A Helical Minibinder Against a Clostridium GIY-YIG Nuclease Family Protein

The starting design was a 73-residue, three-helix minibinder set against a largely helical surface of a GIY-YIG nuclease family protein from Clostridium. All structures and binding outcomes described here were computed, not measured.

Target sequence: MNIKSYFFNVNTFTEKLIEENLSEFVEYSLEILPEFNGVYFIYKKDTEDLMFIGSTSGSGNLKNKLLESIMPEYVSETFKNKVMEDVFKTTSWVENEIGEENKNIEYIGKVIEYIKSNYKLKFLLLPNEVEENEVLLVEKACISLKKPIYNVP

Starting design: QDVEEILEFLIFVIFFNEENPELKKIAFRTYFSFLKIQEELNDGEDEEELEEKLEDILEDFLEQVAEVIEEEQ

The binder's first helix lay along the target from Met1 to Glu20. Its second bridged that stretch and the target's Pro127 to Lys140 region, and its third covered the target's Met1, Ile3 and Tyr6. Each variant carried swaps in the binder and was compared with the template, the best design up to that point.

1. Phe34Tyr was examined in helix 2, where the phenylalanine rested on the target's Tyr6 and Val10. Predicted binding was diminished, and the template was kept. The variant had no reliable placement on the target. The added hydroxyl may have been hard to accommodate in this nonpolar contact.

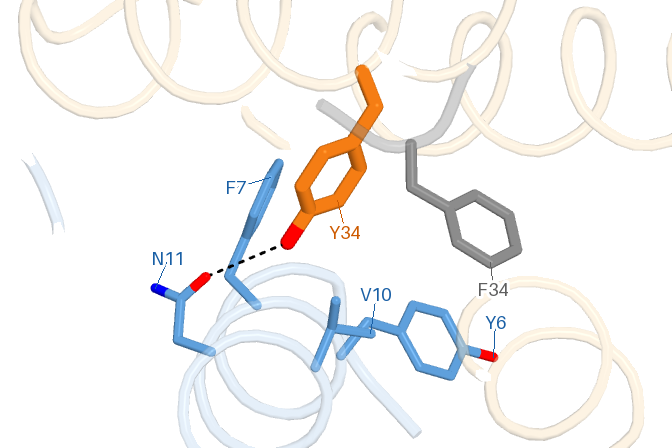
Phe34Tyr beside the target's Tyr6, Phe7, Val10 and Asn11, with the old side chain gray, the new one orange and target residues blue. These views use one predicted model apiece and draw its polar contacts as dashes; a bond that most other predictions lack is treated as absent in the text.

2. Glu55Met replaced a helix 3 glutamate that grazed the target's Met1. The change was predicted to be neutral and was not retained. Methionine likewise only brushed Met1, suggesting a peripheral position, while the binder's Leu41 lost touch with the target's Phe7.

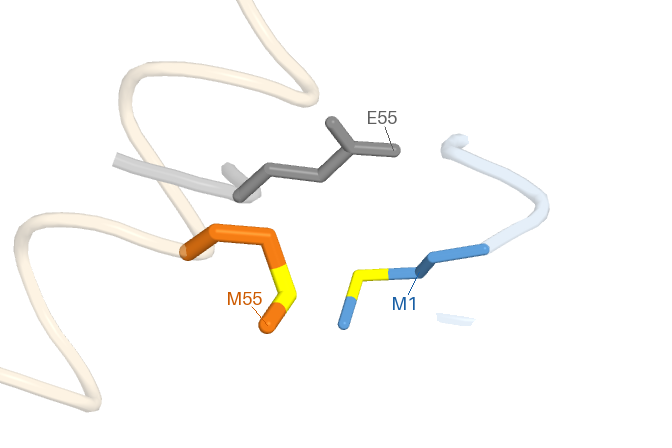
Glu55Met near the target's Met1.

3. Leu58Met altered a helix 3 residue lying against the target's Met1. The computed verdict was probably no real difference in affinity, so leucine stayed. Methionine barely reached the target's Tyr6 instead, and the binder's Glu39 picked up the target's Leu137. These small shifts may have offset one another.

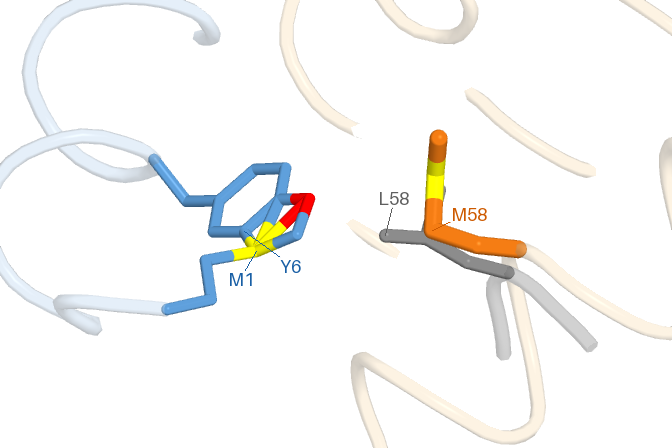
Leu58Met with the target's Met1 and Tyr6.

4. Leu54Val was examined in helix 3, where leucine touched the target's Met1 and Tyr6. Modelled binding was essentially unaffected, and the template stood. The shorter valine kept Tyr6 but gave up Met1, a contact that seemed dispensable here. Elsewhere, the binder's Lys25 met the target's Glu129.

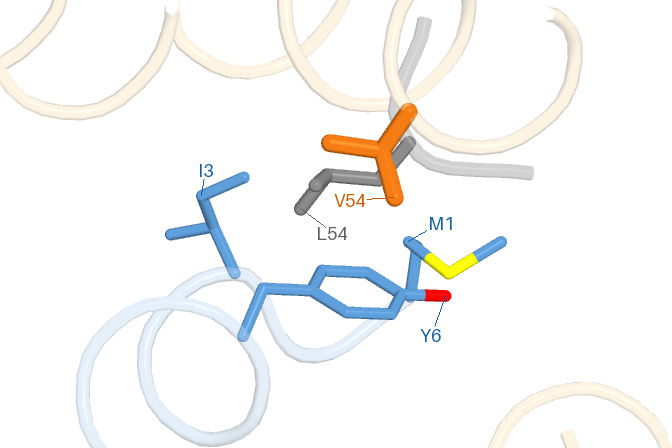
Leu54Val with the target's Met1, Ile3 and Tyr6.

5. Phe32Trp enlarged a helix 2 ring that sat against the target's Val130, Glu134 and Val138. The change hurt predicted binding and was dropped. No dependable pose emerged, possibly because the indole was too bulky for the space.

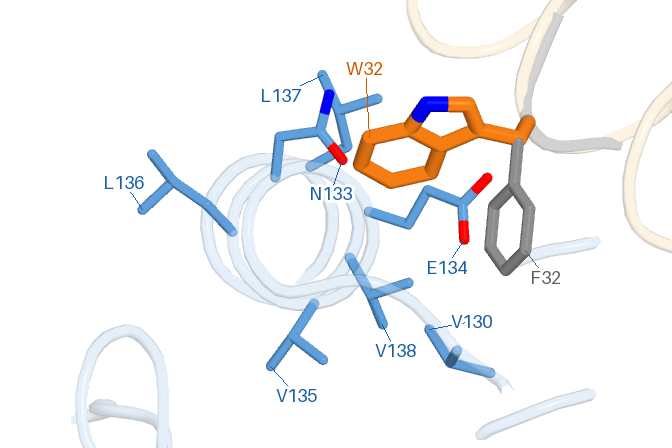
Phe32Trp laid onto the template's pose, beside the target's Val130 and Asn133 through Val138.

6. Glu8Met/Glu51Leu replaced a helix 1 glutamate touching the target's Asn9 and a helix 3 glutamate touching its Met1 and Ile3. The prediction was a large gain in affinity, and this variant became the template. The binder's Met8 lay against the target's Met1, Tyr6 and Asn9, and Leu51 against its Asn2 and Tyr6. The binder's Leu58 also reached Tyr6, while Leu54 released Met1. Nonpolar side chains probably covered this greasy patch better than carboxylates, which are costly to bury, although neither swap was tested alone.

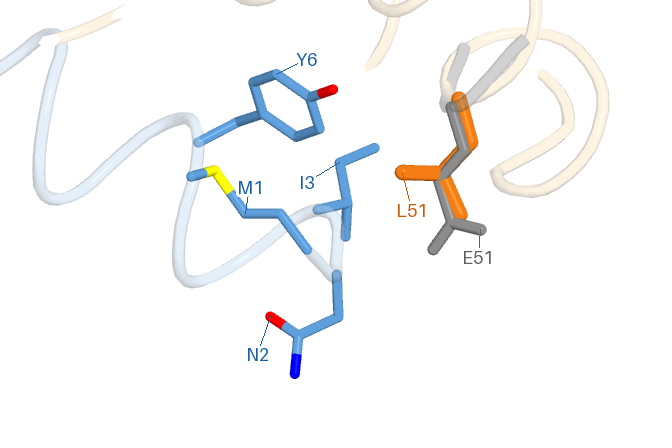
Glu51Leu with the target's Met1, Asn2, Ile3 and Tyr6.

7. Tyr31Phe was examined in helix 2, where tyrosine contacted the target's Phe13 and Thr14 and hydrogen-bonded to the latter. Predicted binding was greatly diminished, so tyrosine was kept. Phenylalanine touched the target's Leu17 instead. The missing hydroxyl had probably both anchored and oriented the ring.

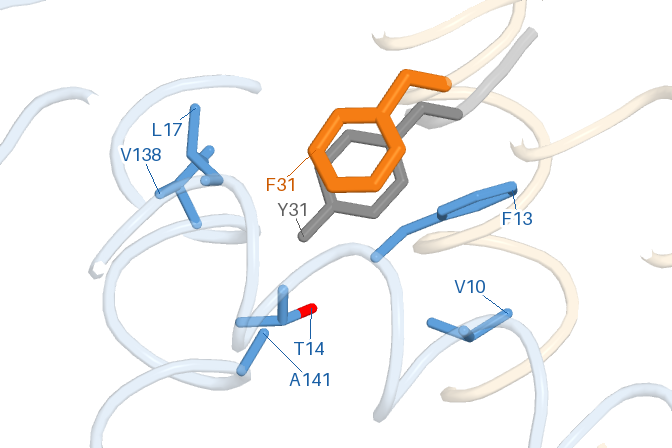
Tyr31Phe among the target's Val10, Phe13, Thr14, Leu17, Val138 and Ala141.

8. Gln38His/Glu47Asp changed a helix 2 glutamine that leaned on the target's Phe7 and hydrogen-bonded to its Asn11, along with a helix 3 glutamate touching its Ile3. The pair badly hurt predicted binding and was discarded. The complex could not be modelled with confidence. Histidine may have missed the amide's bonding geometry, but the shorter aspartate could also have contributed.

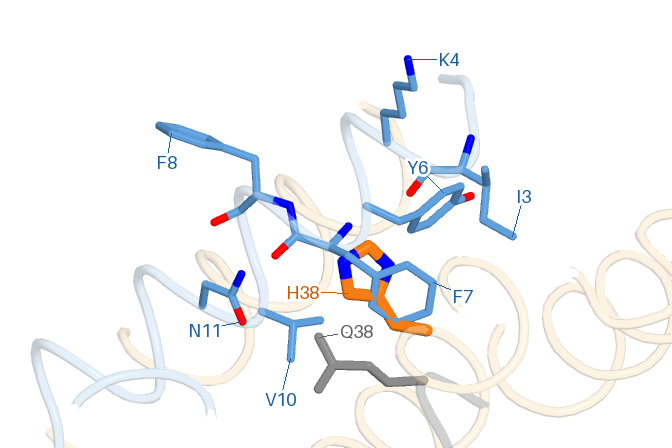
Gln38His laid onto the template's pose, with target residues including Phe7, Val10 and Asn11.

9. Gln38Met changed only the glutamine that met the target's Phe7 and Asn11. The computed verdict was a large loss in affinity, and the template was unchanged. The variant's position on the target was uncertain. Methionine is similar in size but lacks the amide, which pointed to the hydrogen bond with Asn11 as important.

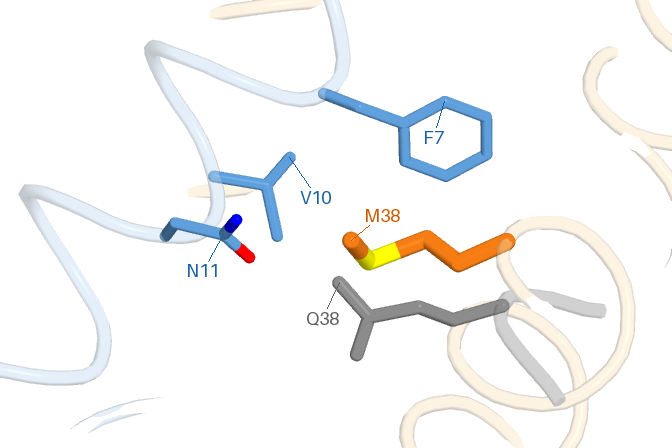
Gln38Met with the target's Phe7, Val10 and Asn11.

10. Glu4Pro/Glu5Tyr was examined near the start of helix 1. Both glutamates touched the target's Met1, and Glu4 hydrogen-bonded to that residue's backbone and to the target's Tyr6. Modelled binding was sharply diminished, and both swaps were dropped. No convincing pose was found. Proline could not reproduce those bonds and may have disturbed the helix, though its effect could not be separated from the tyrosine's.

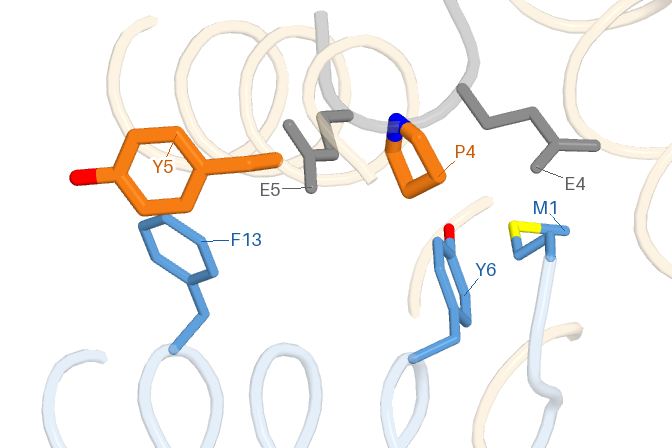
Glu4Pro/Glu5Tyr with the target's Met1, Tyr6 and Phe13.

11. Leu35Val shortened a helix 2 side chain nestled against the target's Leu137 and Val138. The change severely hurt predicted binding, so leucine remained. The variant lacked a trustworthy binding mode. Valine has less reach and suits helices less well, and it probably left this hydrophobic site underfilled.

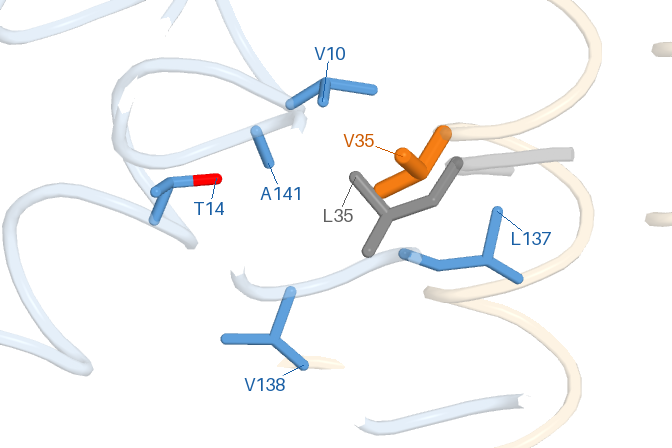
Leu35Val among the target's Val10, Thr14, Leu137, Val138 and Ala141.

12. Leu41Tyr replaced a helix 2 leucine resting on the target's Phe7. The prediction was a gain in affinity, and the variant became the template. Tyrosine contacted the target's Ile3 as well as Phe7, its broad ring plausibly covering more of their nonpolar surface.

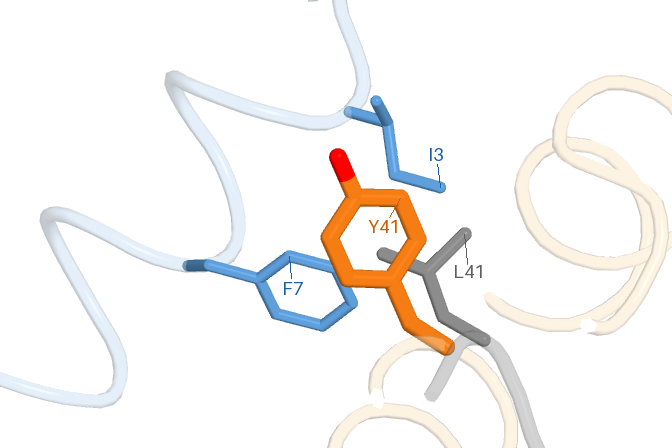
Leu41Tyr with the target's Ile3 and Phe7.

13. Phe32Leu was examined at the helix 2 position facing the target's Val130, Glu134 and Val138. Predicted binding was enhanced, and the swap was carried forward. Leucine itself touched only Glu134, but the binder's Phe28 gained the target's Leu17, and its Tyr31 and Leu35 gained the target's Val10. Less bulk may have let the helix settle more snugly, consistent with the earlier tryptophan result.

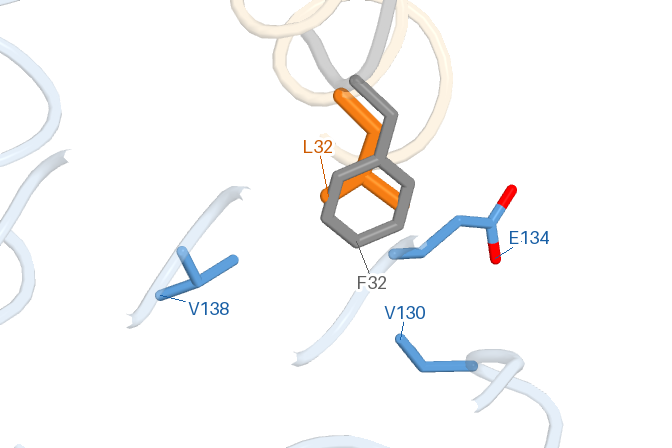
Phe32Leu with the target's Val130, Glu134 and Val138.

14. Ile37Val trimmed a helix 2 residue touching the target's Phe7. The change was neutral for predicted binding and was not adopted. Valine still reached Phe7, so the extra carbon seemed to matter little.

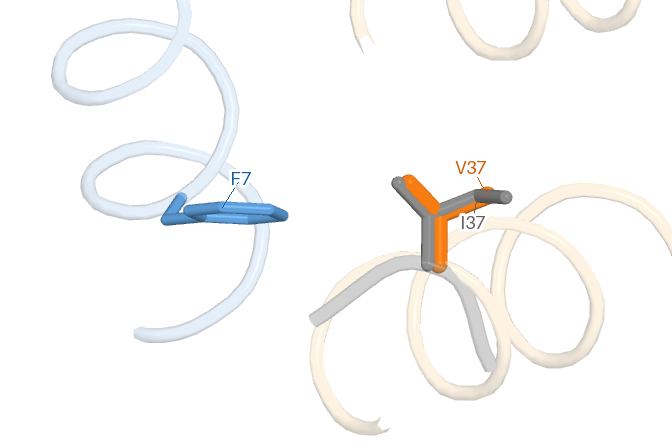
Ile37Val beside the target's Phe7.

15. Glu5Ser/Leu35Gln altered a helix 1 glutamate that skimmed the target's Met1 and the helix 2 leucine now surrounded by its Val10, Leu137, Val138 and Ala141. The computed verdict was a large loss in affinity, and the template stood. No reliable complex was obtained. A polar amide in that hydrophobic site was the likelier cause, although the serine was not tested separately.

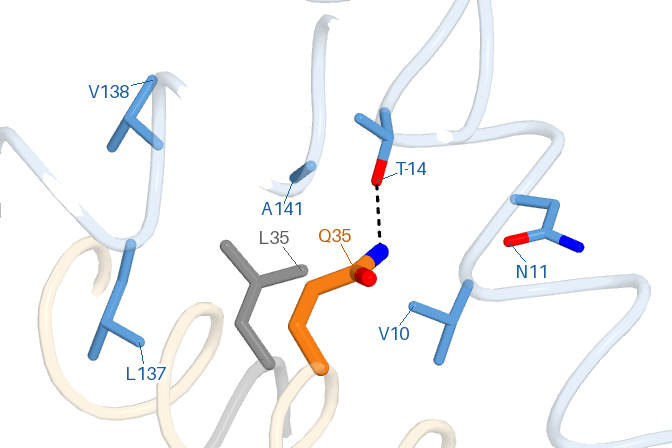
Leu35Gln among the target's Val10, Asn11, Thr14, Leu137, Val138 and Ala141.

16. Asp2Ser/Asp46Ser was examined in helix 1 and a loop, where neither aspartate made lasting contact with the target. Modelled binding was essentially unaffected, and the aspartates stayed. The serines also lay clear of the interface, which probably explained the result. The binder's Glu4 gained packing against the target's Tyr6 but lost its hydrogen bond to the target's Met1 backbone.

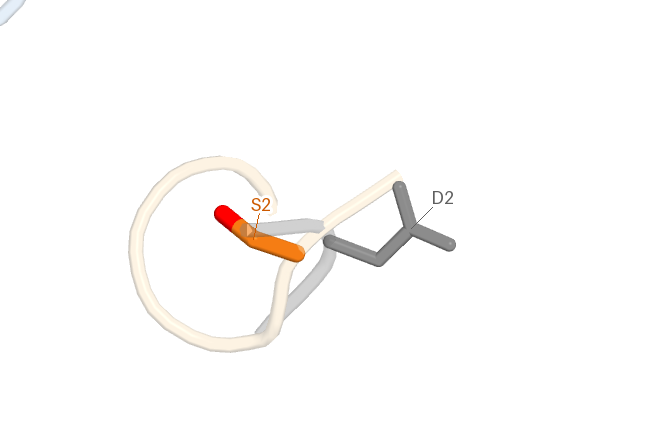
Asp2Ser, with no target residue close enough to be drawn.

17. Phe12Tyr added a hydroxyl to a helix 1 ring lying across the target's Thr12, Phe13 and Lys16. The change was predicted to be neutral and was not retained. Tyrosine kept only Lys16, and the contacts did not explain why this cost so little.

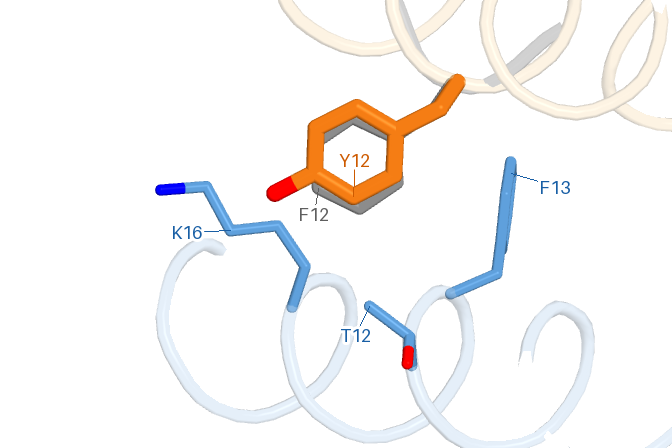
Phe12Tyr with the target's Thr12, Phe13 and Lys16.

The best design overall was Glu8Met/Phe32Leu/Leu41Tyr/Glu51Leu. It had a confidently modelled interface and was predicted to bind far better than the starting design.

Final design: QDVEEILMFLIFVIFFNEENPELKKIAFRTYLSFLKIQEEYNDGEDEEELLEKLEDILEDFLEQVAEVIEEEQ

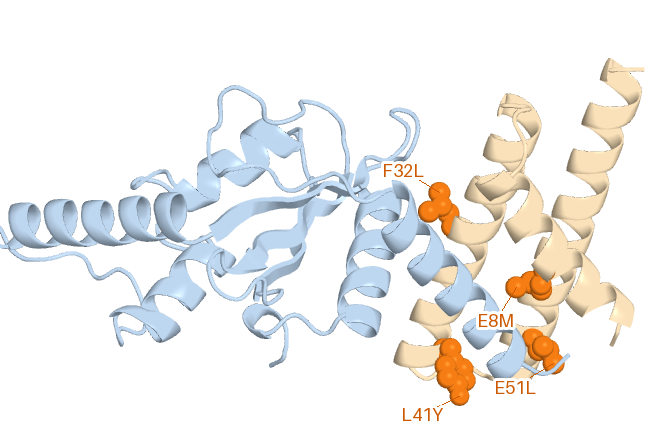
The final complex, with the target pale blue, the binder pale orange and the side chains that differ from the start as orange spheres.

The predictions favored broad nonpolar coverage of the target's Met1, Ile3, Tyr6 and Phe7, supplied by binder Met8 and Leu51 as a pair and by an aromatic Tyr41. Along helix 2, they favored phenylalanine at 34, a full-length leucine at 35 against the target's Val10, Leu137, Val138 and Ala141, and a modest leucine at 32. They also favored specific polar partners for the target's Thr14 and Asn11: the hydroxyl of binder Tyr31 and the amide of Gln38.

In the final model, binder phenylalanines 12, 15, 16 and 28 covered the target's Phe13 region, while Arg29 and Glu39 formed untested salt bridges with the target's Glu134 and Lys140. Binder positions 2, 12, 37, 46, 54, 55 and 58 tolerated the swaps tried. The predictions argued against extra bulk at 32, a hydroxyl at 34, a shorter or possibly a polar side chain at 35, proline and tyrosine together at 4 and 5, and loss of the hydrogen-bonding groups at 31 and 38.